Shaping a minibinder against a MazG-like domain

The binder covered a mostly helical surface of a bacterial NTP pyrophosphohydrolase MazG-like domain-containing protein. One part offered aromatic rings beside a short loop, and the other offered leucines and isoleucine, with acidic side chains bordering both.

The target sequence: MEQVWEKVHEEIGELKEAEEKGVAQQIEEEIGDTLFSIVNLSRFLGVSAETALRKTNRKFTARFSLVEEELKKRGKTVEDSSLEEMDEIWNVVKNCTD

The starting minibinder, 85 residues long: NNSEAEREAIKKRQMRMIFLPMYMVVKSSKKAAKELDRIAKQAVANEITADQTAEKVEKVIKKRPESERLILYLLLAQLRAVLNQ

Backbone model:
Amino acid sequence: MEQVWEKVHEEIGELKEAEEKGVAQQIEEEIGDTLFSIVNLSRFLGVSAETALRKTNRKFTARFSLVEEELKKRGKTVEDSSLEEMDEIWNVVKNCTD
Amino acid sequence: NNSEAEREAIKKRQMRMIFLPMYMVVKSSKKAAKELDRIAKQAVANEITADQTAEKVEKVIKKRPESERLILYLLLAQLRAVLNQ
């Protein structure tokens, strides 16, 4: 378990180094390695990383759909809406669904 | 042609689903928040290319504190996948 946590920290460190160098391909590779180390950690914690991520994605998508419904009621199109307005609606929707 | 319009609508929705959490991360900085909103509007309106969109977003990320950059780079990777559909 401790070695599994150490691997996650190692990969985050390598990602930070890749970011400092600014090499896009190296950053992509280190993001992949970091994600893989988190998946390995989740197995040791007895949690399916895929299932956990799917649940988070469903929650986000459900709330996003409510934001879209509210924008439609306001007569907005995709191009008419701002991220600020969407964030304001999101916060209202989050408070009602939590 | 209707099928193409449906694919474009799906792509625009996917972009907005990624831009919104980016905005949530950076919104403590009004400058970064306004820049992301501007980039998102340009991208959704097809006023800038996929490469231009990614480059502009990365420039915003590079100006952010270290604590924000990991999640922002993960979101950028998802955005690149959507832009290249």

Nothing here was made or tested at the bench; all structures and binding effects were computed. Each mutant was built on, and compared with, the best design so far, which I call the working design.

The first mutant changed R to Y at position 16, A to M at 40 and Y to R at 73. Binder R16 had touched target V78 and M86 and hydrogen-bonded to S81, while A40 met target L83 and Y73 met target E19. Following these mutations, the modelled complex was more stable, and this became the working design. Y16 lay against target F64, V78 and E79, M40 kept L83, and R73 formed a salt bridge with E19. Added hydrophobic bulk and the charge pair could both have helped.

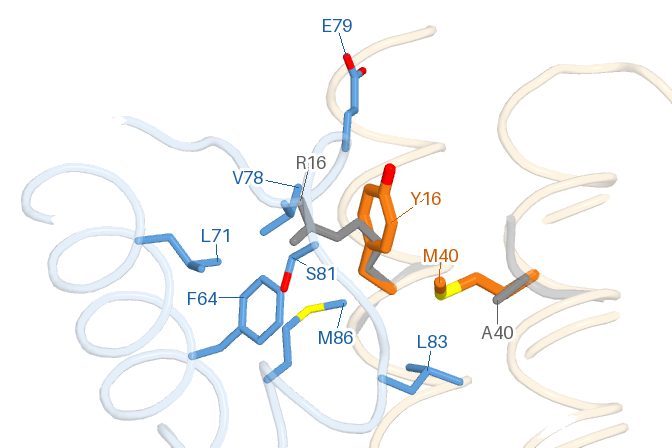
R to Y at 16 and A to M at 40 near target F64, V78 and L83, with old side chains gray, new ones orange and target residues blue. The close-ups each come from a single predicted structure, whose polar contacts are dashed; some don't hold up in repeat predictions, and the text doesn't count them.

Next came M to Y at position 17, Y to R at 23 and K to R at 27. M17 had rested on target F60, T61 and F64, Y23 had covered target L83, E84 and D87, and K27 had paired with D87. The trio was expected to weaken binding greatly. The model could not place the binder reliably, leaving the cause unclear.

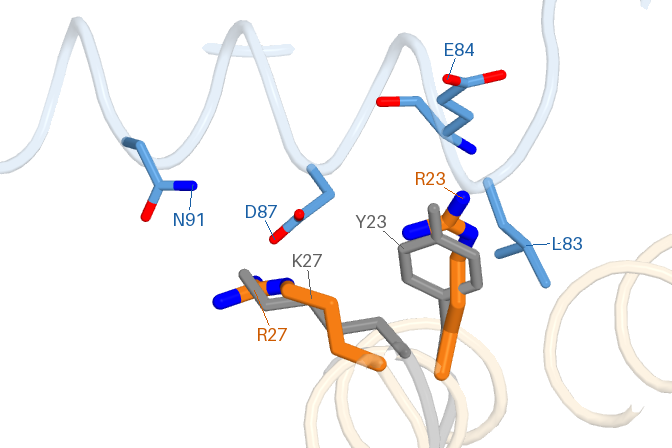
Y to R at 23 and K to R at 27, overlaid on the earlier pose near target L83, E84 and D87.

K to M at position 27 then changed that partner of target D87 alone. In this model, it appeared to leave the binder worse at binding. Methionine still touched D87, but without a charge it could make no salt bridge, the likely cost.

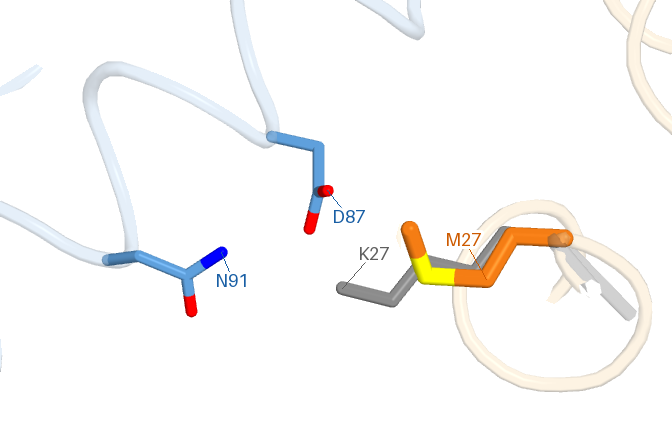
K to M at 27, with target D87 and N91.

Another mutant combined M to L at position 17, P to I at 21 and D to Y at 37. M17 and P21 had shared target F60, while D37 touched target S82 and L83 and hydrogen-bonded to the L83 backbone. As I read the prediction, this was a large loss for binding. L17 traded target F60 and T61 for W90, I21 kept F60, and Y37 lacked the hydrogen bond. Either the shifted packing or the missing bond could have hurt.

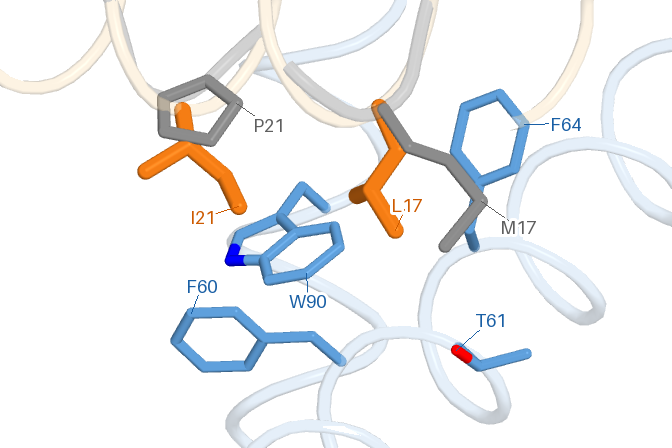
M to L at 17 and P to I at 21, with target F60, T61, F64 and W90.

Y to H at position 16 came with F to W at 19 and D to N at 37. Y16 had reached target F64, V78 and E79, and both F19 and D37 had met target L83. The resulting complex was predicted to be less stable. N37 kept the backbone hydrogen bond, but H16 lost F64 and W19 only grazed L83, suggesting poorer hydrophobic coverage.

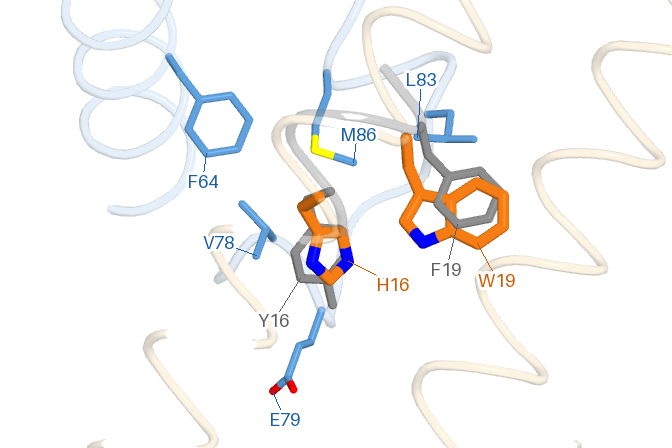
Y to H at 16 and F to W at 19, with target F64, V78 and L83.

The next mutant had R to V at position 13, M to H at 24 and E to Q at 66. R13 had touched target F64 and bonded to S65 and E68, M24 had rested on target W90, and E66 had brushed target K16. These mutations were expected to weaken binding. V13 kept only F64, while H24 and Q66 hydrogen-bonded to target D87 and E20, respectively. Those bonds apparently did not repay the lost arginine interactions and W90 contact.

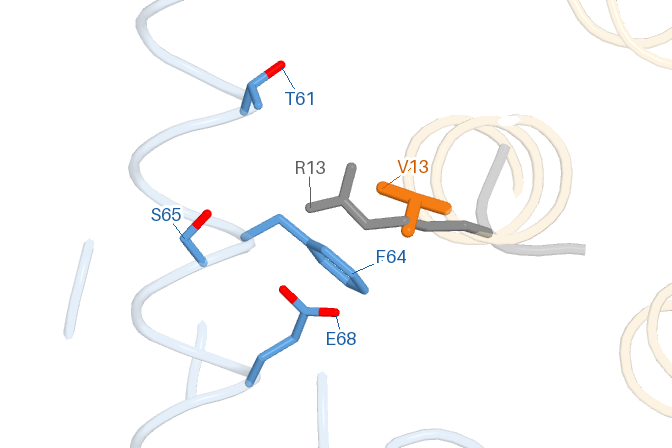
R to V at 13, with target F64, S65 and E68.

L to K at position 36 replaced a leucine that only skimmed target L83. In the model, the binder appeared far worse at binding, with no dependable placement. So faint a contact did not explain this; perhaps the leucine supported the binder's own fold.

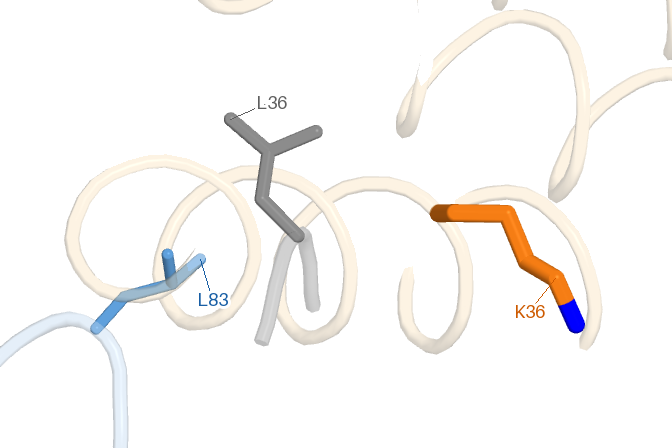
L to K at 36, overlaid on the earlier pose beside target L83.

Then came L to I at position 20, K to R at 41 and R to S at 73. L20 had nestled among target F64, L83, M86 and D87, K41 had brushed target S81 and S82, and R73 had paired with target E19. The forecast was a large loss for binding. R41 gained a hydrogen bond to the S81 backbone, but I20 lost L83 and D87, and S73 made no salt bridge. Both losses probably counted.

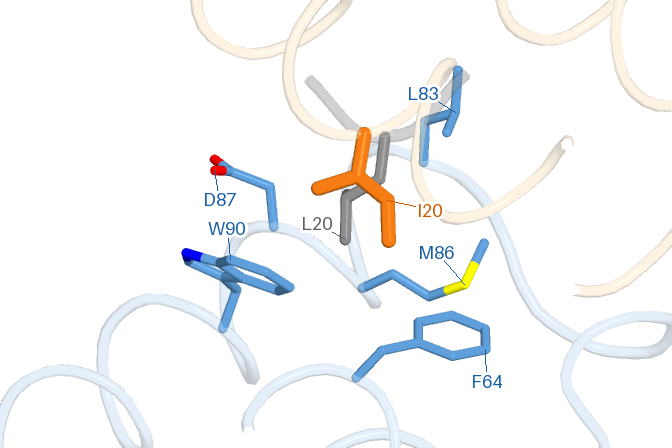
L to I at 20, with target F64, L83, M86 and D87.

L to I at position 36 was joined by K to Y at 41 and L to I at 70. L36 and K41 had lightly touched target L83 and the S81 loop, respectively, and L70 had met target L15. Afterwards, the modelled complex was about equally stable, so the working design stood. I36 remained marginal, Y41 hydrogen-bonded to the S81 backbone and I70 added target E19, apparently for little net benefit.

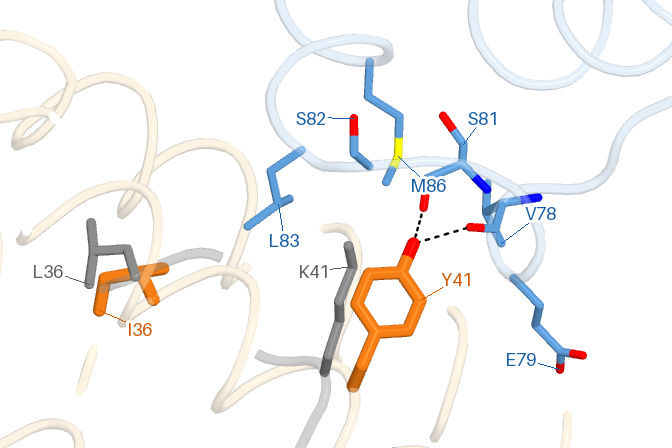
K to Y at 41 and L to I at 36, with target S81, S82 and L83.

Another mutant carried K to V at position 12, M to E at 17 and K to L at 27. K12 had grazed target E79, M17 had sat against target F60, T61 and F64, and K27 had paired with target D87. The set was expected to weaken binding sharply. No trustworthy arrangement emerged, though a charge among aromatic rings and a missing salt bridge were plausible liabilities.

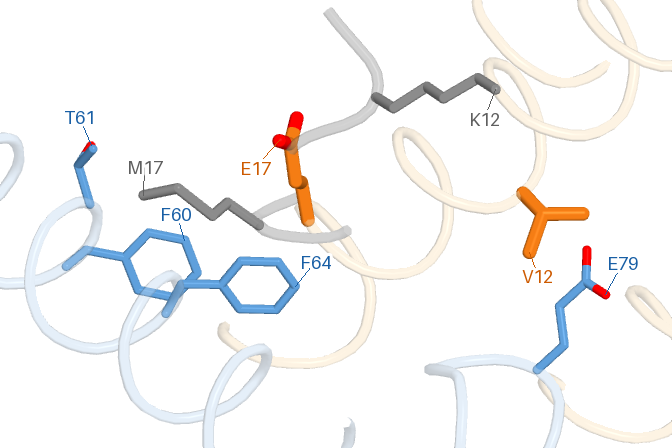
M to E at 17 and K to V at 12, with target F60, F64 and E79.

M to I at position 24, L to I at 70 and L to F at 74 followed. The old residues had touched target W90, L15 and I31, respectively. In this model, the mutant appeared better at binding, and it became the working design. I24 kept W90, I70 spanned target L15, K16 and E19, and F74 reached target L15, I31 and L35. Fuller packing was the likely reason, though no single mutation could claim it.

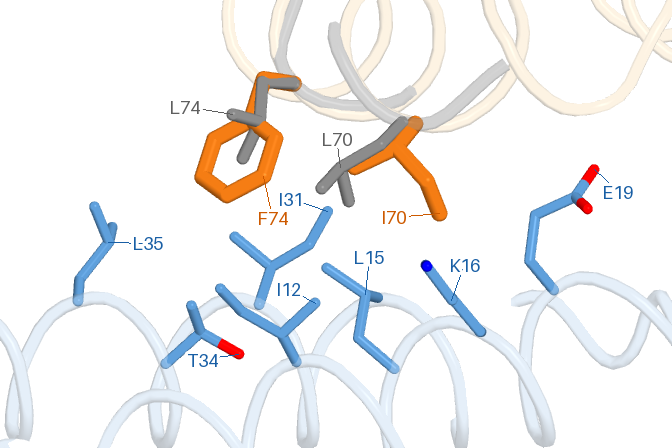
L to I at 70 and L to F at 74, with target L15, E19, I31 and L35.

Y to H at position 23 swapped the ring lying over target L83, E84 and D87. To my eye, the prediction was a non-event for binding, and tyrosine stayed. Histidine touched the same residues, so a smaller ring seemed sufficient.

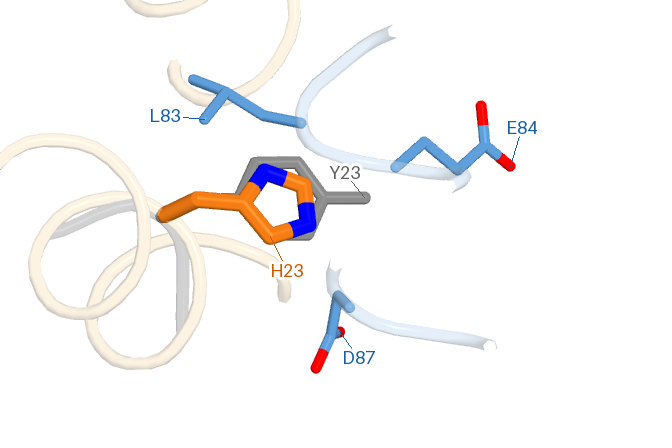
Y to H at 23, with target L83, E84 and D87.

Next were F to V at position 19, L to W at 20 and A to Q at 77. F19 had met target L83, L20 had sat among target F64, L83, M86, D87 and W90, and A77 had grazed target I31. With these mutations, the computed complex was far less stable. The binder's position was uncertain, but tryptophan may have overfilled the leucine's snug site.

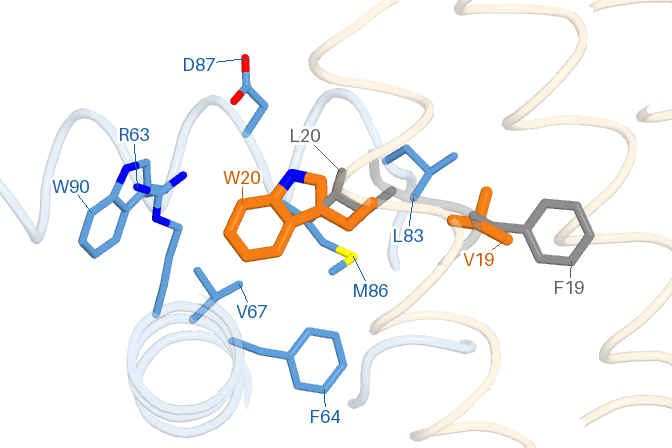
L to W at 20 and F to V at 19, with target F64, L83, M86 and W90.

P to L at position 21 came with two reversions, M to A at 40 and I to L at 70. P21 had touched target F60, M40 target L83 and M86, and I70 target L15, K16 and E19. The combination was expected to weaken binding greatly. L21 moved to target W90, A40 hardly reached L83, and L70 kept only L15. Binder M17 also lost F60, so packing seemed to loosen throughout.

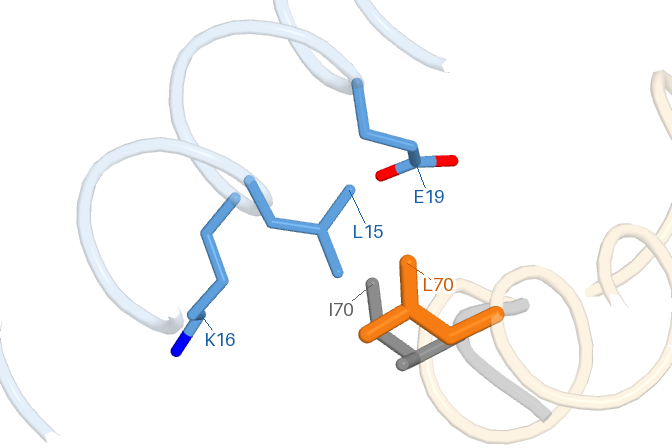
I to L at 70, with target L15, K16 and E19.

R to Y at position 73 restored the starting residue in place of an arginine that touched target I27 and paired with E19. In the model, this left the binder far worse at binding. Tyrosine held no consistent target contact, supporting a role for arginine in the first mutant's predicted gain.

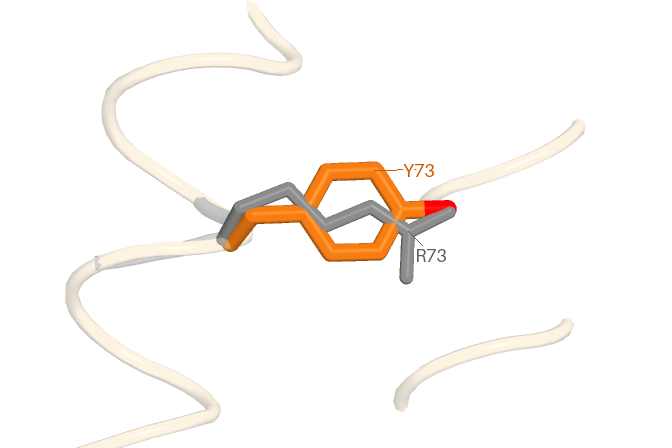
R to Y at 73, with the old binder overlaid on the new pose.

R to M at position 73 replaced the same partner of target E19 and I27. I read the prediction as a loss for binding. Methionine touched target L15 and E19 but could not form the salt bridge. A flexible chain apparently recovered some packing, while positive charge suited the site best.

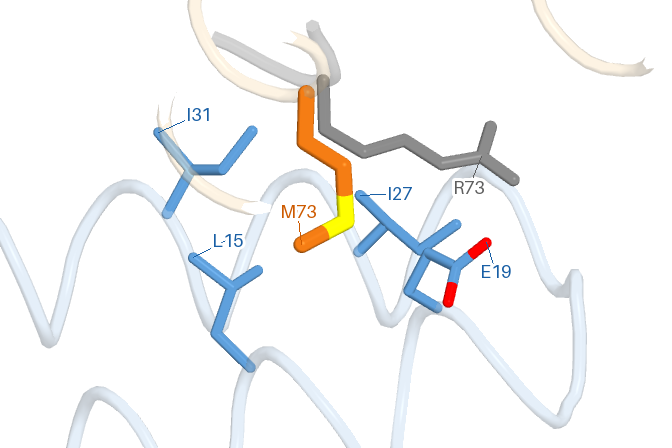
R to M at 73, with target L15, E19 and I27.

F to A at position 74 removed the ring among target L15, I31 and L35. Following this mutation, the predicted complex was less stable. Alanine made no lasting target contact, probably leaving a hydrophobic gap.

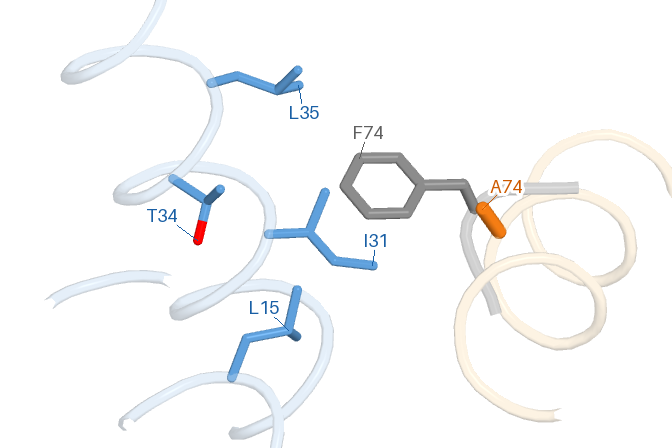
F to A at 74, with target L15, I31 and L35.

A to L at position 77 enlarged a side chain that had just brushed target I31. It was expected to improve binding and entered the working design. Leucine settled against target I31 and E28, likely covering surface that alanine was too short to reach.

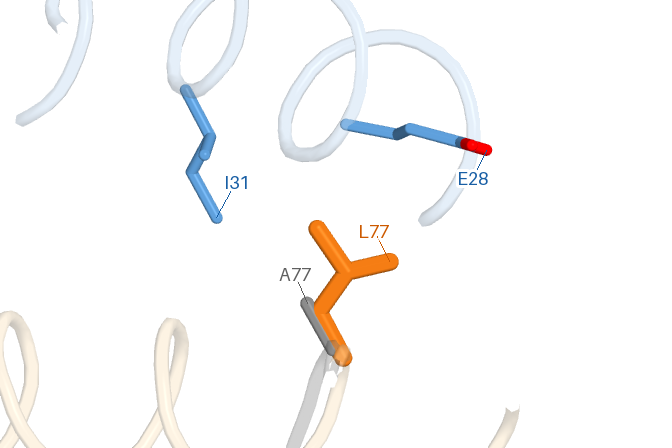
A to L at 77, with target E28 and I31.

I to N at position 70 changed the residue spanning target L15, K16 and E19. In this model, the binder appeared far worse at binding. Asparagine only skimmed K16 and E19, and both it and binder F74 lost L15. A polar amide probably could not sustain that hydrophobic cluster.

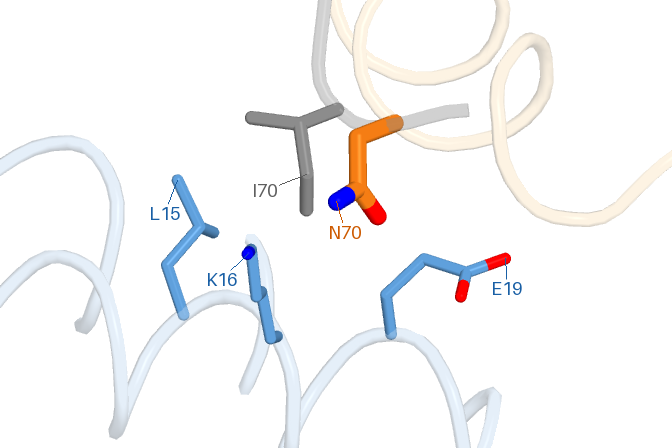
I to N at 70, with target L15, K16 and E19.

The best design overall was therefore the one that gained L77, carrying Y16, I24, M40, I70, R73 and F74 with it. It was predicted to bind far better than the start, with a confidently modelled interface.

Its sequence: NNSEAEREAIKKRQMYMIFLPMYIVVKSSKKAAKELDRIMKQAVANEITADQTAEKVEKVIKKRPESERIILRFLLLQLRAVLNQ

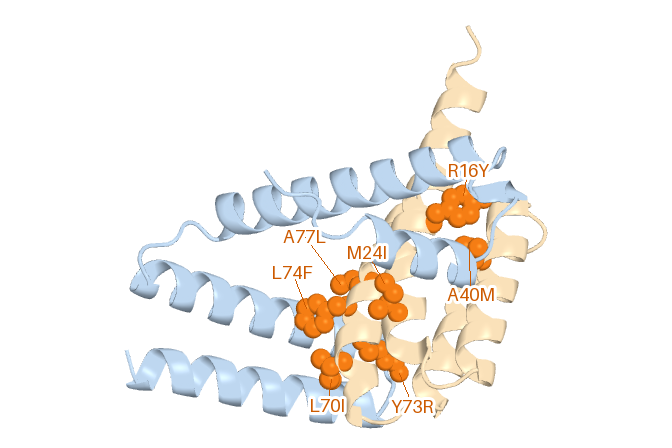
The whole final complex, with the target pale blue, the binder pale orange and side chains that differ from the start as orange spheres.

The predictions favored two hydrophobic patches edged with positive charge. On the binder's fourth helix, the target wanted nonpolar bulk at 70, 74 and 77, against its L15 and I31, and arginine at 73 for its E19. In the other patch, binder Y16, M17, F19, L20, P21, I24 and M40 covered target F60, F64, L83, M86 and W90, although these were only varied in groups. Position 23 accepted either ring tried. Binder K27 paired with target D87, and R13 with target E68.

The predictions argued against removing the charge at binder 27 or 73, shrinking 74, making 70 polar or putting lysine at 36. Every mutant that altered 17, 20 or 21 also fared far worse in the model, so those positions looked best left alone, even though the blame could not be isolated.